# Side-chain changes in a minibinder for a Dokdonia DUF192 protein

The target was a DUF192 domain-containing protein from Dokdonia.

Target sequence: MSNLIQVKNLPFATIEFYKTFIICKMKEGIVLDIKKTIDLHEHSRSFYNGLKYGFIFDRTVDFTIDPIVYMKCPYYPDINALHIVADKITTKKVIHFEQNFTKYPIKLFKTLDNAITAIKEVEFGAKSTYIESGASSAIK

Starting binder sequence: MSDEERVKKFKKLARQLIEDYKKSGLVDPEVDKAVSKIEKALEKFSEKEWLKHEEKIAQELYKIHKKLVENQ

Predicted starting complex, target first:
Amino acid sequence: MSNLIQVKNLPFATIEFYKTFIICKMKEGIVLDIKKTIDLHEHSRSFYNGLKYGFIFDRTVDFTIDPIVYMKCPYYPDINALHIVADKITTKKVIHFEQNFTKYPIKLFKTLDNAITAIKEVEFGAKSTYIESGASSAIK
Amino acid sequence: MSDEERVKKFKKLARQLIEDYKKSGLVDPEVDKAVSKIEKALEKFSEKEWLKHEEKIAQELYKIHKKLVENQ
Repeated sequence: MSNLIQVKNLPFATIEFYKTFIICKMKEGIVLDIKKTIDLHEHSRSFYNGLKYGFIFDRTVDFTIDPIVYMKCPYYPDINALHIVADKITTKKVIHFEQNFTKYPIKLFKTLDNAITAIKEVEFGAKSTYIESGASSAIK
Repeated sequence: MSDEERVKKFKKLARQLIEDYKKSGLVDPEVDKAVSKIEKALEKFSEKEWLKHEEKIAQELYKIHKKLVENQ
């Protein structure tokens, strides 16, 4: 097992921080909305201090993601990989639906160990390219 | 992907989800309302109007999808 550095417990999730990636474990039954996503991102961004990091999303428990999270996620510049761990067929069907709303490549893994092995191959050290200048797009 | 292609893809997804819901035999007033809103958008919205309301349409589509997944 890789070296776990820190654990942060949020009301809706646990974030496990490793040297080059996080593992995010949502609580069962949670609806991940944009507000919760911002909260999670701020903790992760603070930990890596402007460097890109790998994001492993553990979806072996049932929770819901508002599709707006995938459509408007401003945090893709902060990550260098998005791996999802899912072992149930119903969860995989949900992820296939959600992929229609995301522009960031997703890699699916059946086990956490496989997701970790793969994300360790991703190069670490690149700076985040997140720029807030795009936040003021035209109002609908 | 162009805006035109994105709208085509979302409309195809919307039609498939509505069809799946109608075939399911499920009855849910909130989902029935979401279906009605999406059907009106599919019929009446230009490409520009669809893009303008895309976030709301996605949220309505999600209601249908969630109901289908919960009942599998």

All structures, and all gains, losses and ties in binding, were computed rather than measured.

## Binder helices 1 and 3 and the C-terminus

The first variant carried Y62Q, in binder helix 3. The starting design had no reliable placement on the target, so the contacts of Tyr62 were unknown. Predicted affinity after Y62Q improved greatly. Gln62 hydrogen-bonded to the backbone of target Ile65 and lay against target Pro67 and Phe97. Its flexible amide probably reached a backbone group that the bulkier, stiffer tyrosine could not. This variant became the template, the design on which further changes were made.

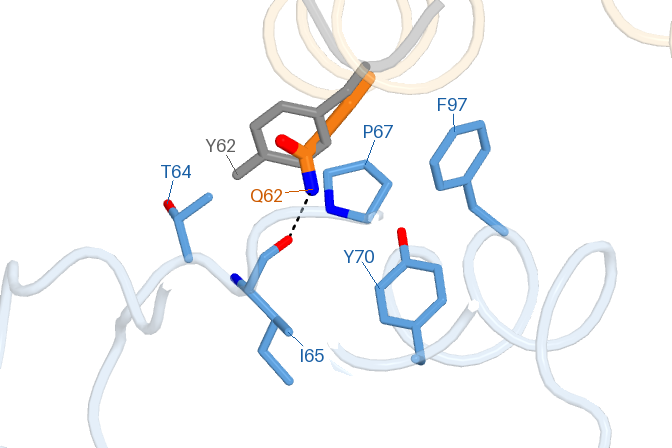
Y62Q beside target Ile65, Pro67 and Phe97, with the old side chain gray, the new one orange and target residues blue. Dashes in these pictures mark polar contacts in a single prediction; only those that persist from model to model count as bonds in the text.

L13M changed a leucine in binder helix 1 that touched target Phe97, Asn100 and Phe101. The variant was predicted to bind far worse. It had no dependable bound structure; perhaps unbranched methionine filled the space beside the aromatic rings less snugly.

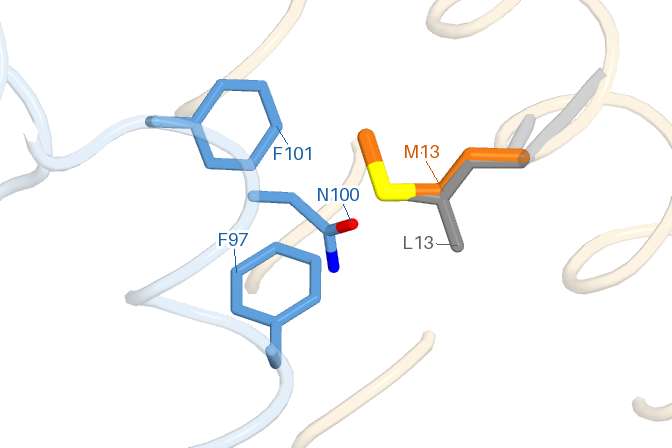
L13M, overlaid on the template's pose, with target Phe97, Asn100 and Phe101.

L61F and Q72H came together. In the template, binder Leu61 rested against target Phe97, and the C-terminal Gln72 hydrogen-bonded to target Lys93. There was reason to expect much weaker binding from the pair. The complex became uncertain. A ring at position 61 may have crowded the interface, though the changes could not be separated.

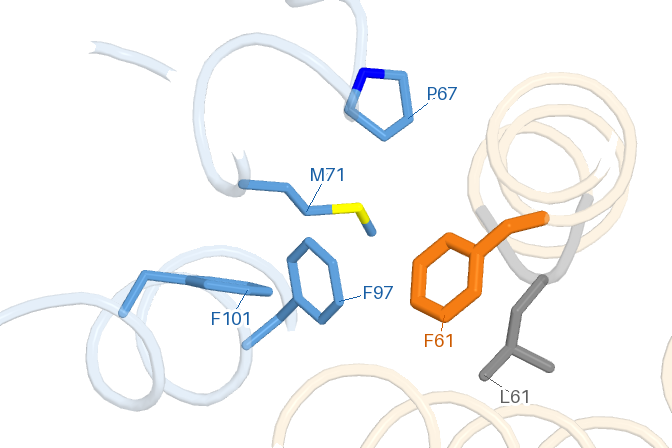
L61F near target Pro67, Met71, Phe97 and Phe101.

F10A and Q72A trimmed binder Phe10, which touched target Phe101, and Gln72, the partner of target Lys93. Introduced together, they had little effect on predicted binding, and the template stayed. Ala10 made no lasting target contact, and Ala72 only grazed Lys93. Both original contacts therefore seemed dispensable.

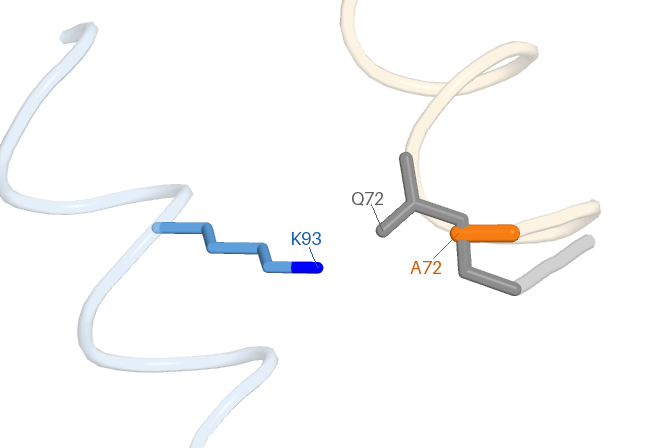
Q72A beside target Lys93.

## Facing the target's Ile65–Lys72 stretch and Phe97

Q59N shortened binder Gln59, which hydrogen-bonded to target Asp66 and touched Pro67. Against the template, it likely lost on binding by a wide margin. No reliable complex emerged. Asparagine keeps the amide but is one carbon shorter, so reach toward Asp66 probably mattered.

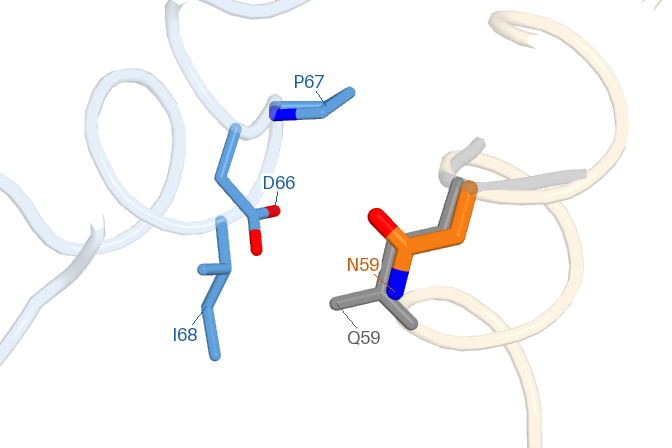
Q59N with target Asp66, Pro67 and Ile68.

L61V altered only binder Leu61, the neighbor of target Phe97. The variant showed sharply reduced binding in the prediction. Its position on the target was unresolved. Valine is shorter and less favorable in a helix, so hydrophobicity alone seemed insufficient here.

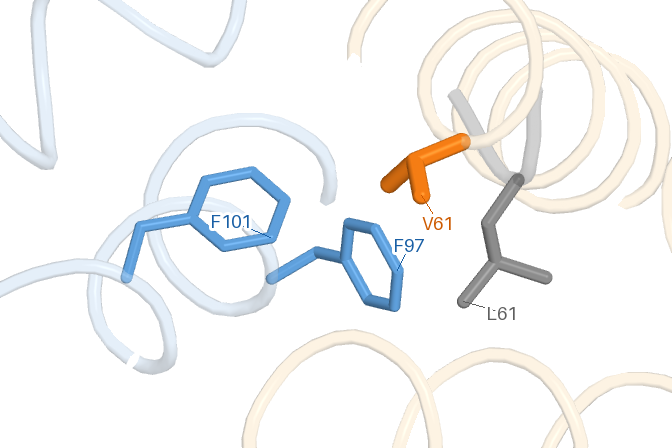
L61V near target Phe97 and Phe101.

E55D was paired with L61A. Binder Glu55 lay along target Ile68, Met71 and Lys72, forming a salt bridge with that lysine, while Leu61 met Phe97. Computed affinity after the pair was greatly reduced. The binder had no settled placement. Both side chains had shrunk, and either could have fallen short of its partners.

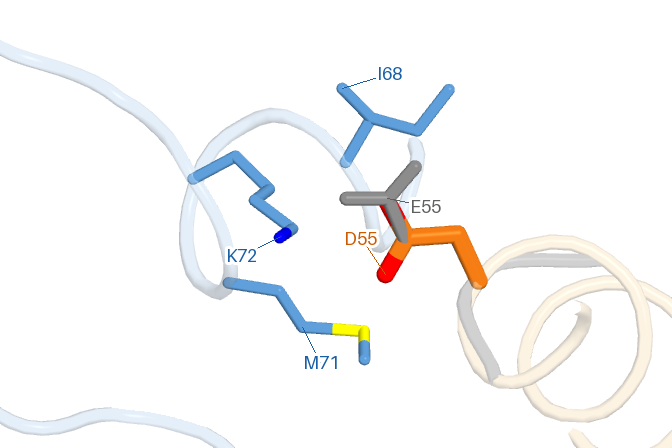
E55D, overlaid on the template's pose, with target Ile68, Met71 and Lys72.

L17I and A58F changed binder Leu17, which touched target Phe97 from helix 1, and Ala58, which sat against target Pro67, Met71 and Phe101. This variant probably bound far worse, by the prediction. No trustworthy arrangement remained. A phenyl ring may not have fitted where a methyl group already met the target, although isoleucine's different branching could also have contributed.

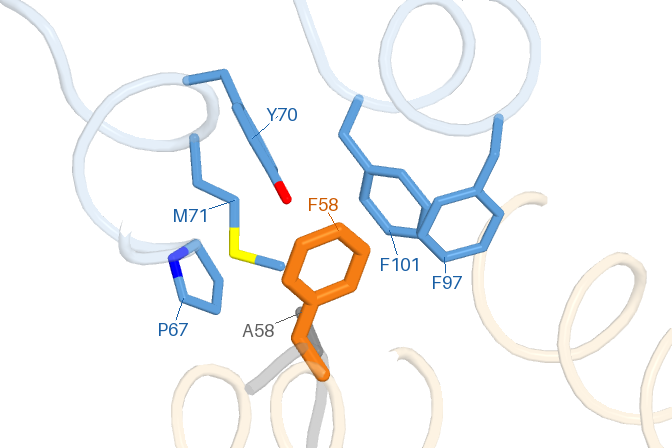
A58F among target Pro67, Tyr70, Met71, Phe97 and Phe101.

Q62L replaced binder Gln62, with its hydrogen bond to the target Ile65 backbone and its contacts with Pro67 and Phe97. The change was expected to make binding much weaker. The variant could not be placed reliably. Leucine is similar in size but has no hydrogen-bonding side chain, which suggested that the amide was important.

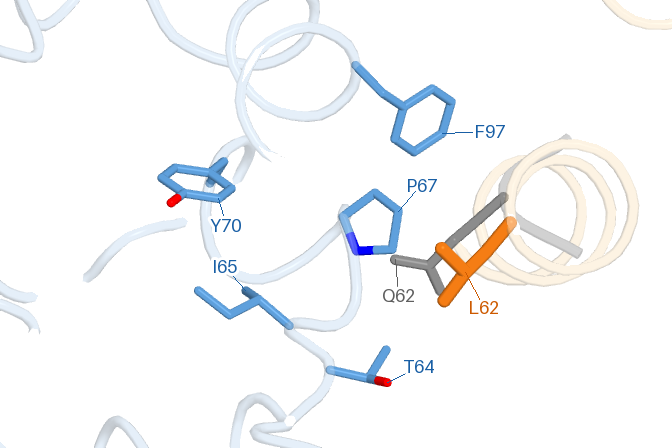
Q62L near target Ile65, Pro67 and Phe97.

A58R and L61R put arginines in place of binder Ala58, next to target Pro67, Met71 and Phe101, and Leu61, next to Phe97. Together they severely impaired modelled binding. The bound structure was uncertain, plausibly because long, charged side chains suited this close, nonpolar patch poorly.

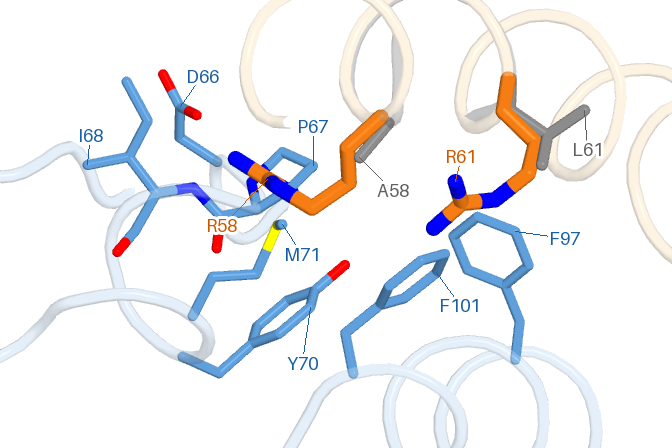
A58R and L61R, overlaid on the template's pose, near target Pro67, Met71, Phe97 and Phe101.

## Around target Met71 and the Phe97 helix

L17K and E54V changed binder Leu17, against target Phe97, and Glu54, against target Met71. Compared with the template, the pair was predicted to lose heavily. No well-defined complex was found. Lysine brought charge to a hydrophobic contact and valine shortened the side chain facing Met71; either might have been responsible.

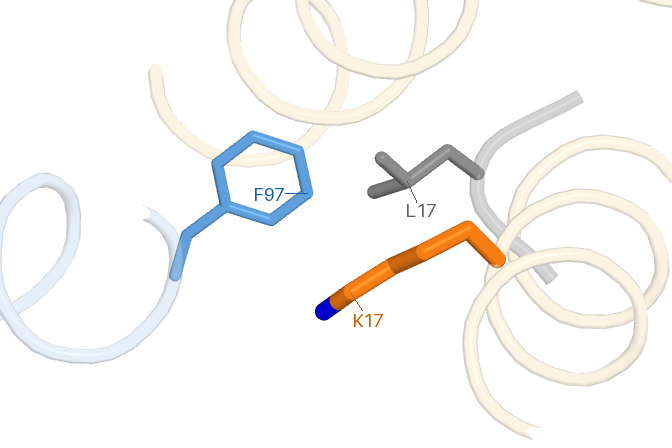
L17K beside target Phe97.

K9V and E54Q replaced binder Lys9, which just brushed target Asn100, and Glu54, the neighbor of Met71. The variant showed a large drop in computed binding. It lacked a dependable placement, and the template's contacts did not explain why.

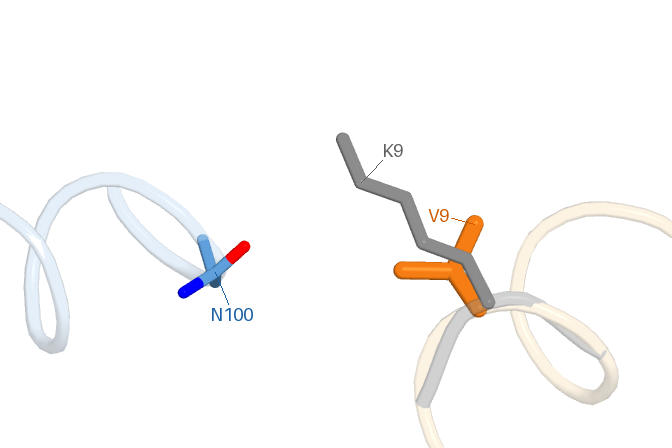
K9V, overlaid on the template's pose, beside target Asn100.

L61E and K66T changed binder Leu61, against target Phe97, and Lys66, in faint contact with target Thr64. Predicted affinity fell steeply. Glu61 still touched Phe97, but binder Leu17 no longer did, and Thr66 had no persistent target contact. A carboxylate may have disturbed the nonpolar cluster around Phe97, though its effect was not isolated.

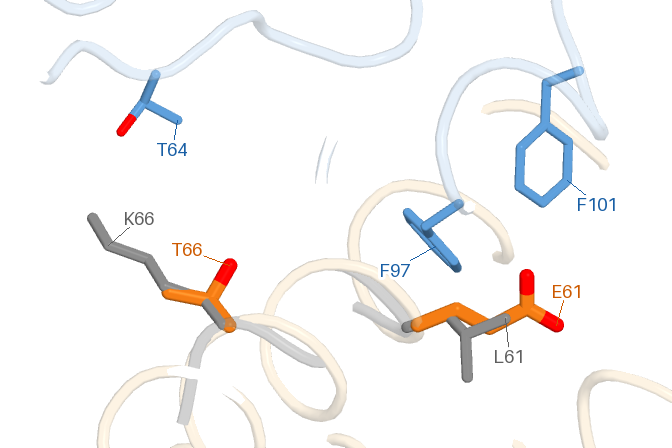
L61E and K66T with target Thr64, Phe97 and Phe101.

E55D was next made alone, shortening the binder glutamate that touched target Ile68 and Met71 and formed a salt bridge with Lys72. The variant was computed to bind far worse. Its placement was unreliable, so this change was harmful even without L61A. Aspartate kept the charge, which pointed to glutamate's reach or its greater helix preference as the missing feature.

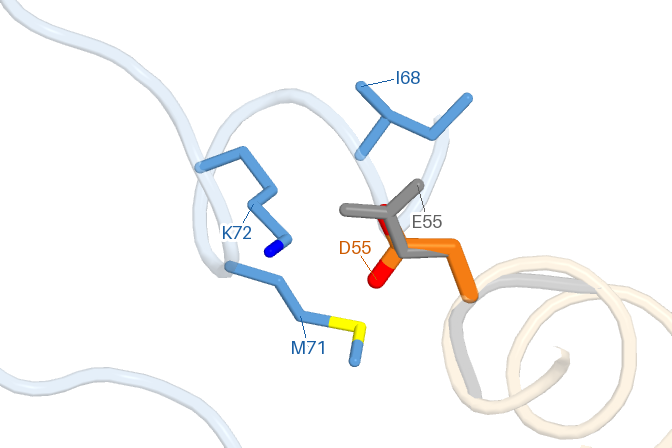
E55D alone, overlaid on the template's pose, with target Ile68, Met71 and Lys72.

Q62R lengthened the binder residue that hydrogen-bonded to the target Ile65 backbone and touched Pro67 and Phe97. There was reason to expect far weaker binding. No convincing complex resulted. With tyrosine, leucine and arginine all trailing glutamine, the site apparently needed a neutral hydrogen-bonding group of a particular size.

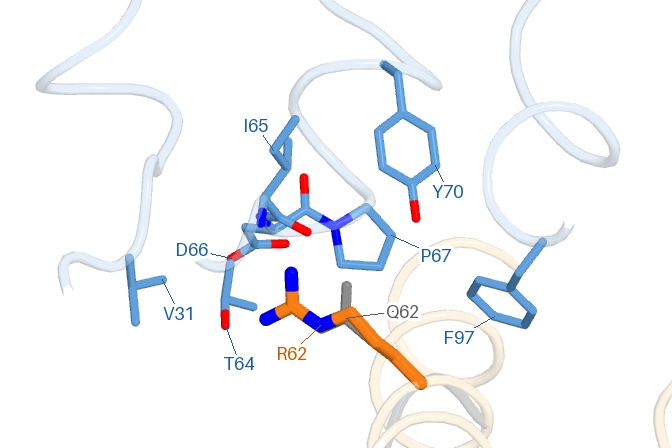
Q62R, overlaid on the template's pose, near target Ile65, Pro67 and Phe97.

L13V shortened binder Leu13, which spanned target Phe97, Asn100 and Phe101. When introduced, it strongly impaired predicted binding. Val13 kept Phe97 and Asn100 but lost Phe101, while binder Lys9 gained contact with Asn100. Taken with L13M, this suggested that the site favored leucine's combination of length and branching.

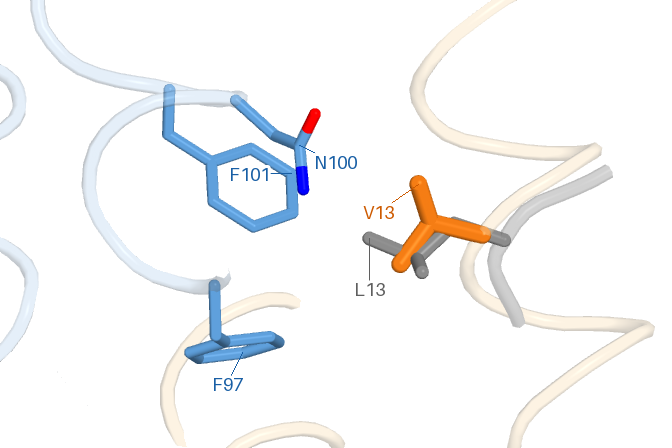
L13V with target Phe97, Asn100 and Phe101.

H65F replaced binder His65, which lay against target Val94 and Phe97. Against the template, it likely lost on binding, and by a lot. Phe65 touched the same residues, but binder Glu55 lost its contact with target Met71. The larger ring may have shifted helix 3, although the local contacts offered no clear explanation.

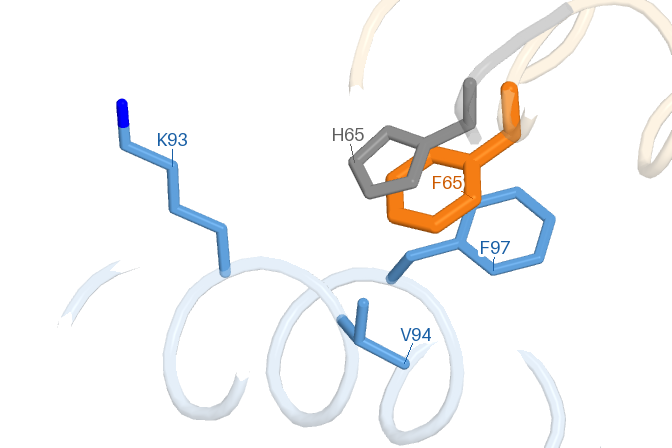
H65F with target Lys93, Val94 and Phe97.

## A binder loop and the rim of the interface

V27K and Q59R came together. Binder Val27, in a loop, had no regular target contact, while Gln59 hydrogen-bonded to target Asp66 and touched Pro67. The variant showed improved binding in the prediction and became the template. Arg59 formed a salt bridge with Asp66 and kept Pro67, Lys27 made no lasting contact, and binder Ala58 lost touch with target Phe101. A long, positive side chain reaching Asp66 was a plausible cause, consistent with the loss on shortening to asparagine, but neither change was tested alone.

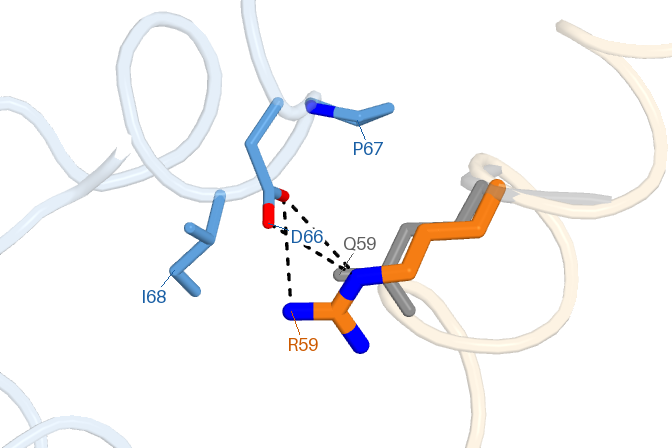
Q59R with target Asp66, Pro67 and Ile68.

V69L enlarged binder Val69, which touched target Thr90 and Lys93. Predicted affinity was about unchanged, and the change was not kept. Leu69 retained Lys93 but lost Thr90, suggesting some tolerance near the end of helix 3.

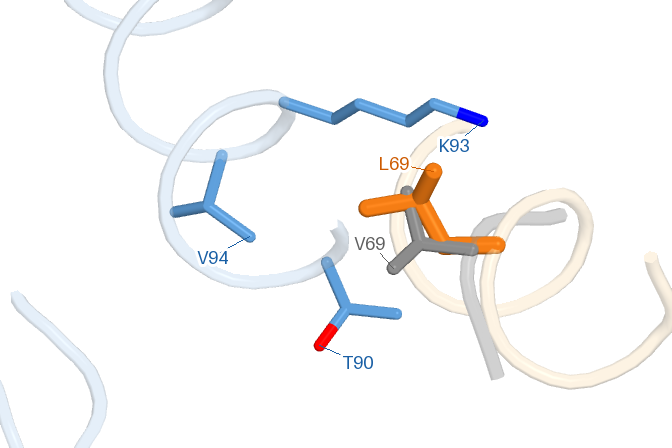
V69L with target Thr90, Lys93 and Val94.

## What the target favors

The best design carried V27K, Q59R and Y62Q. It had a confidently modelled interface and was predicted to bind far better than the starting design.

Final binder sequence: MSDEERVKKFKKLARQLIEDYKKSGLKDPEVDKAVSKIEKALEKFSEKEWLKHEEKIARELQKIHKKLVENQ

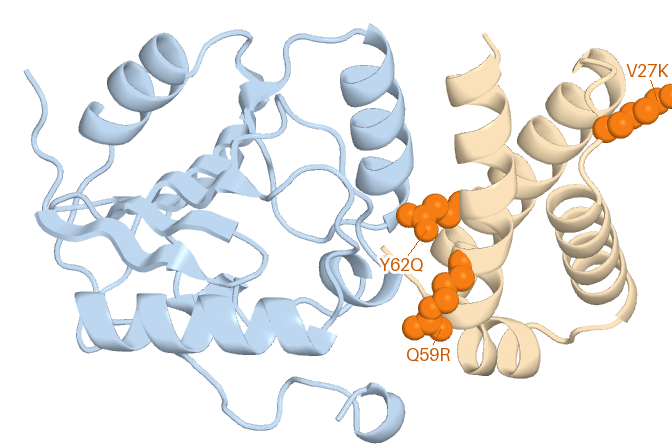
The final complex, with the target pale blue, the binder pale orange and side chains that differ from the start as orange spheres.

The predictions favored a close nonpolar fit around target Phe97, supplied by binder Leu13, Leu17 and Leu61, with His65 alongside and a small Ala58 facing target Pro67 and Met71. Leucine at 13 and 61 and histidine at 65 were each supported by single changes. The evidence for Leu17, Ala58 and Glu54, which also faced Met71, came only from pairs.

Along the target's Ile65–Lys72 stretch, the predictions favored polar side chains with the right reach: binder Gln62 for the Ile65 backbone, Glu55 for Lys72, and glutamine or probably arginine at 59 for Asp66. Binder positions 10, 69 and 72 appeared more forgiving.

The predictions argued against shortening binder residues 13, 55, 59 or 61, replacing Gln62, or putting phenylalanine at 65. Less directly, they disfavored bulk at 58 and charge in the leucine cluster. Even conservative changes were often costly in these models, so length and shape appeared to matter as much as chemical class.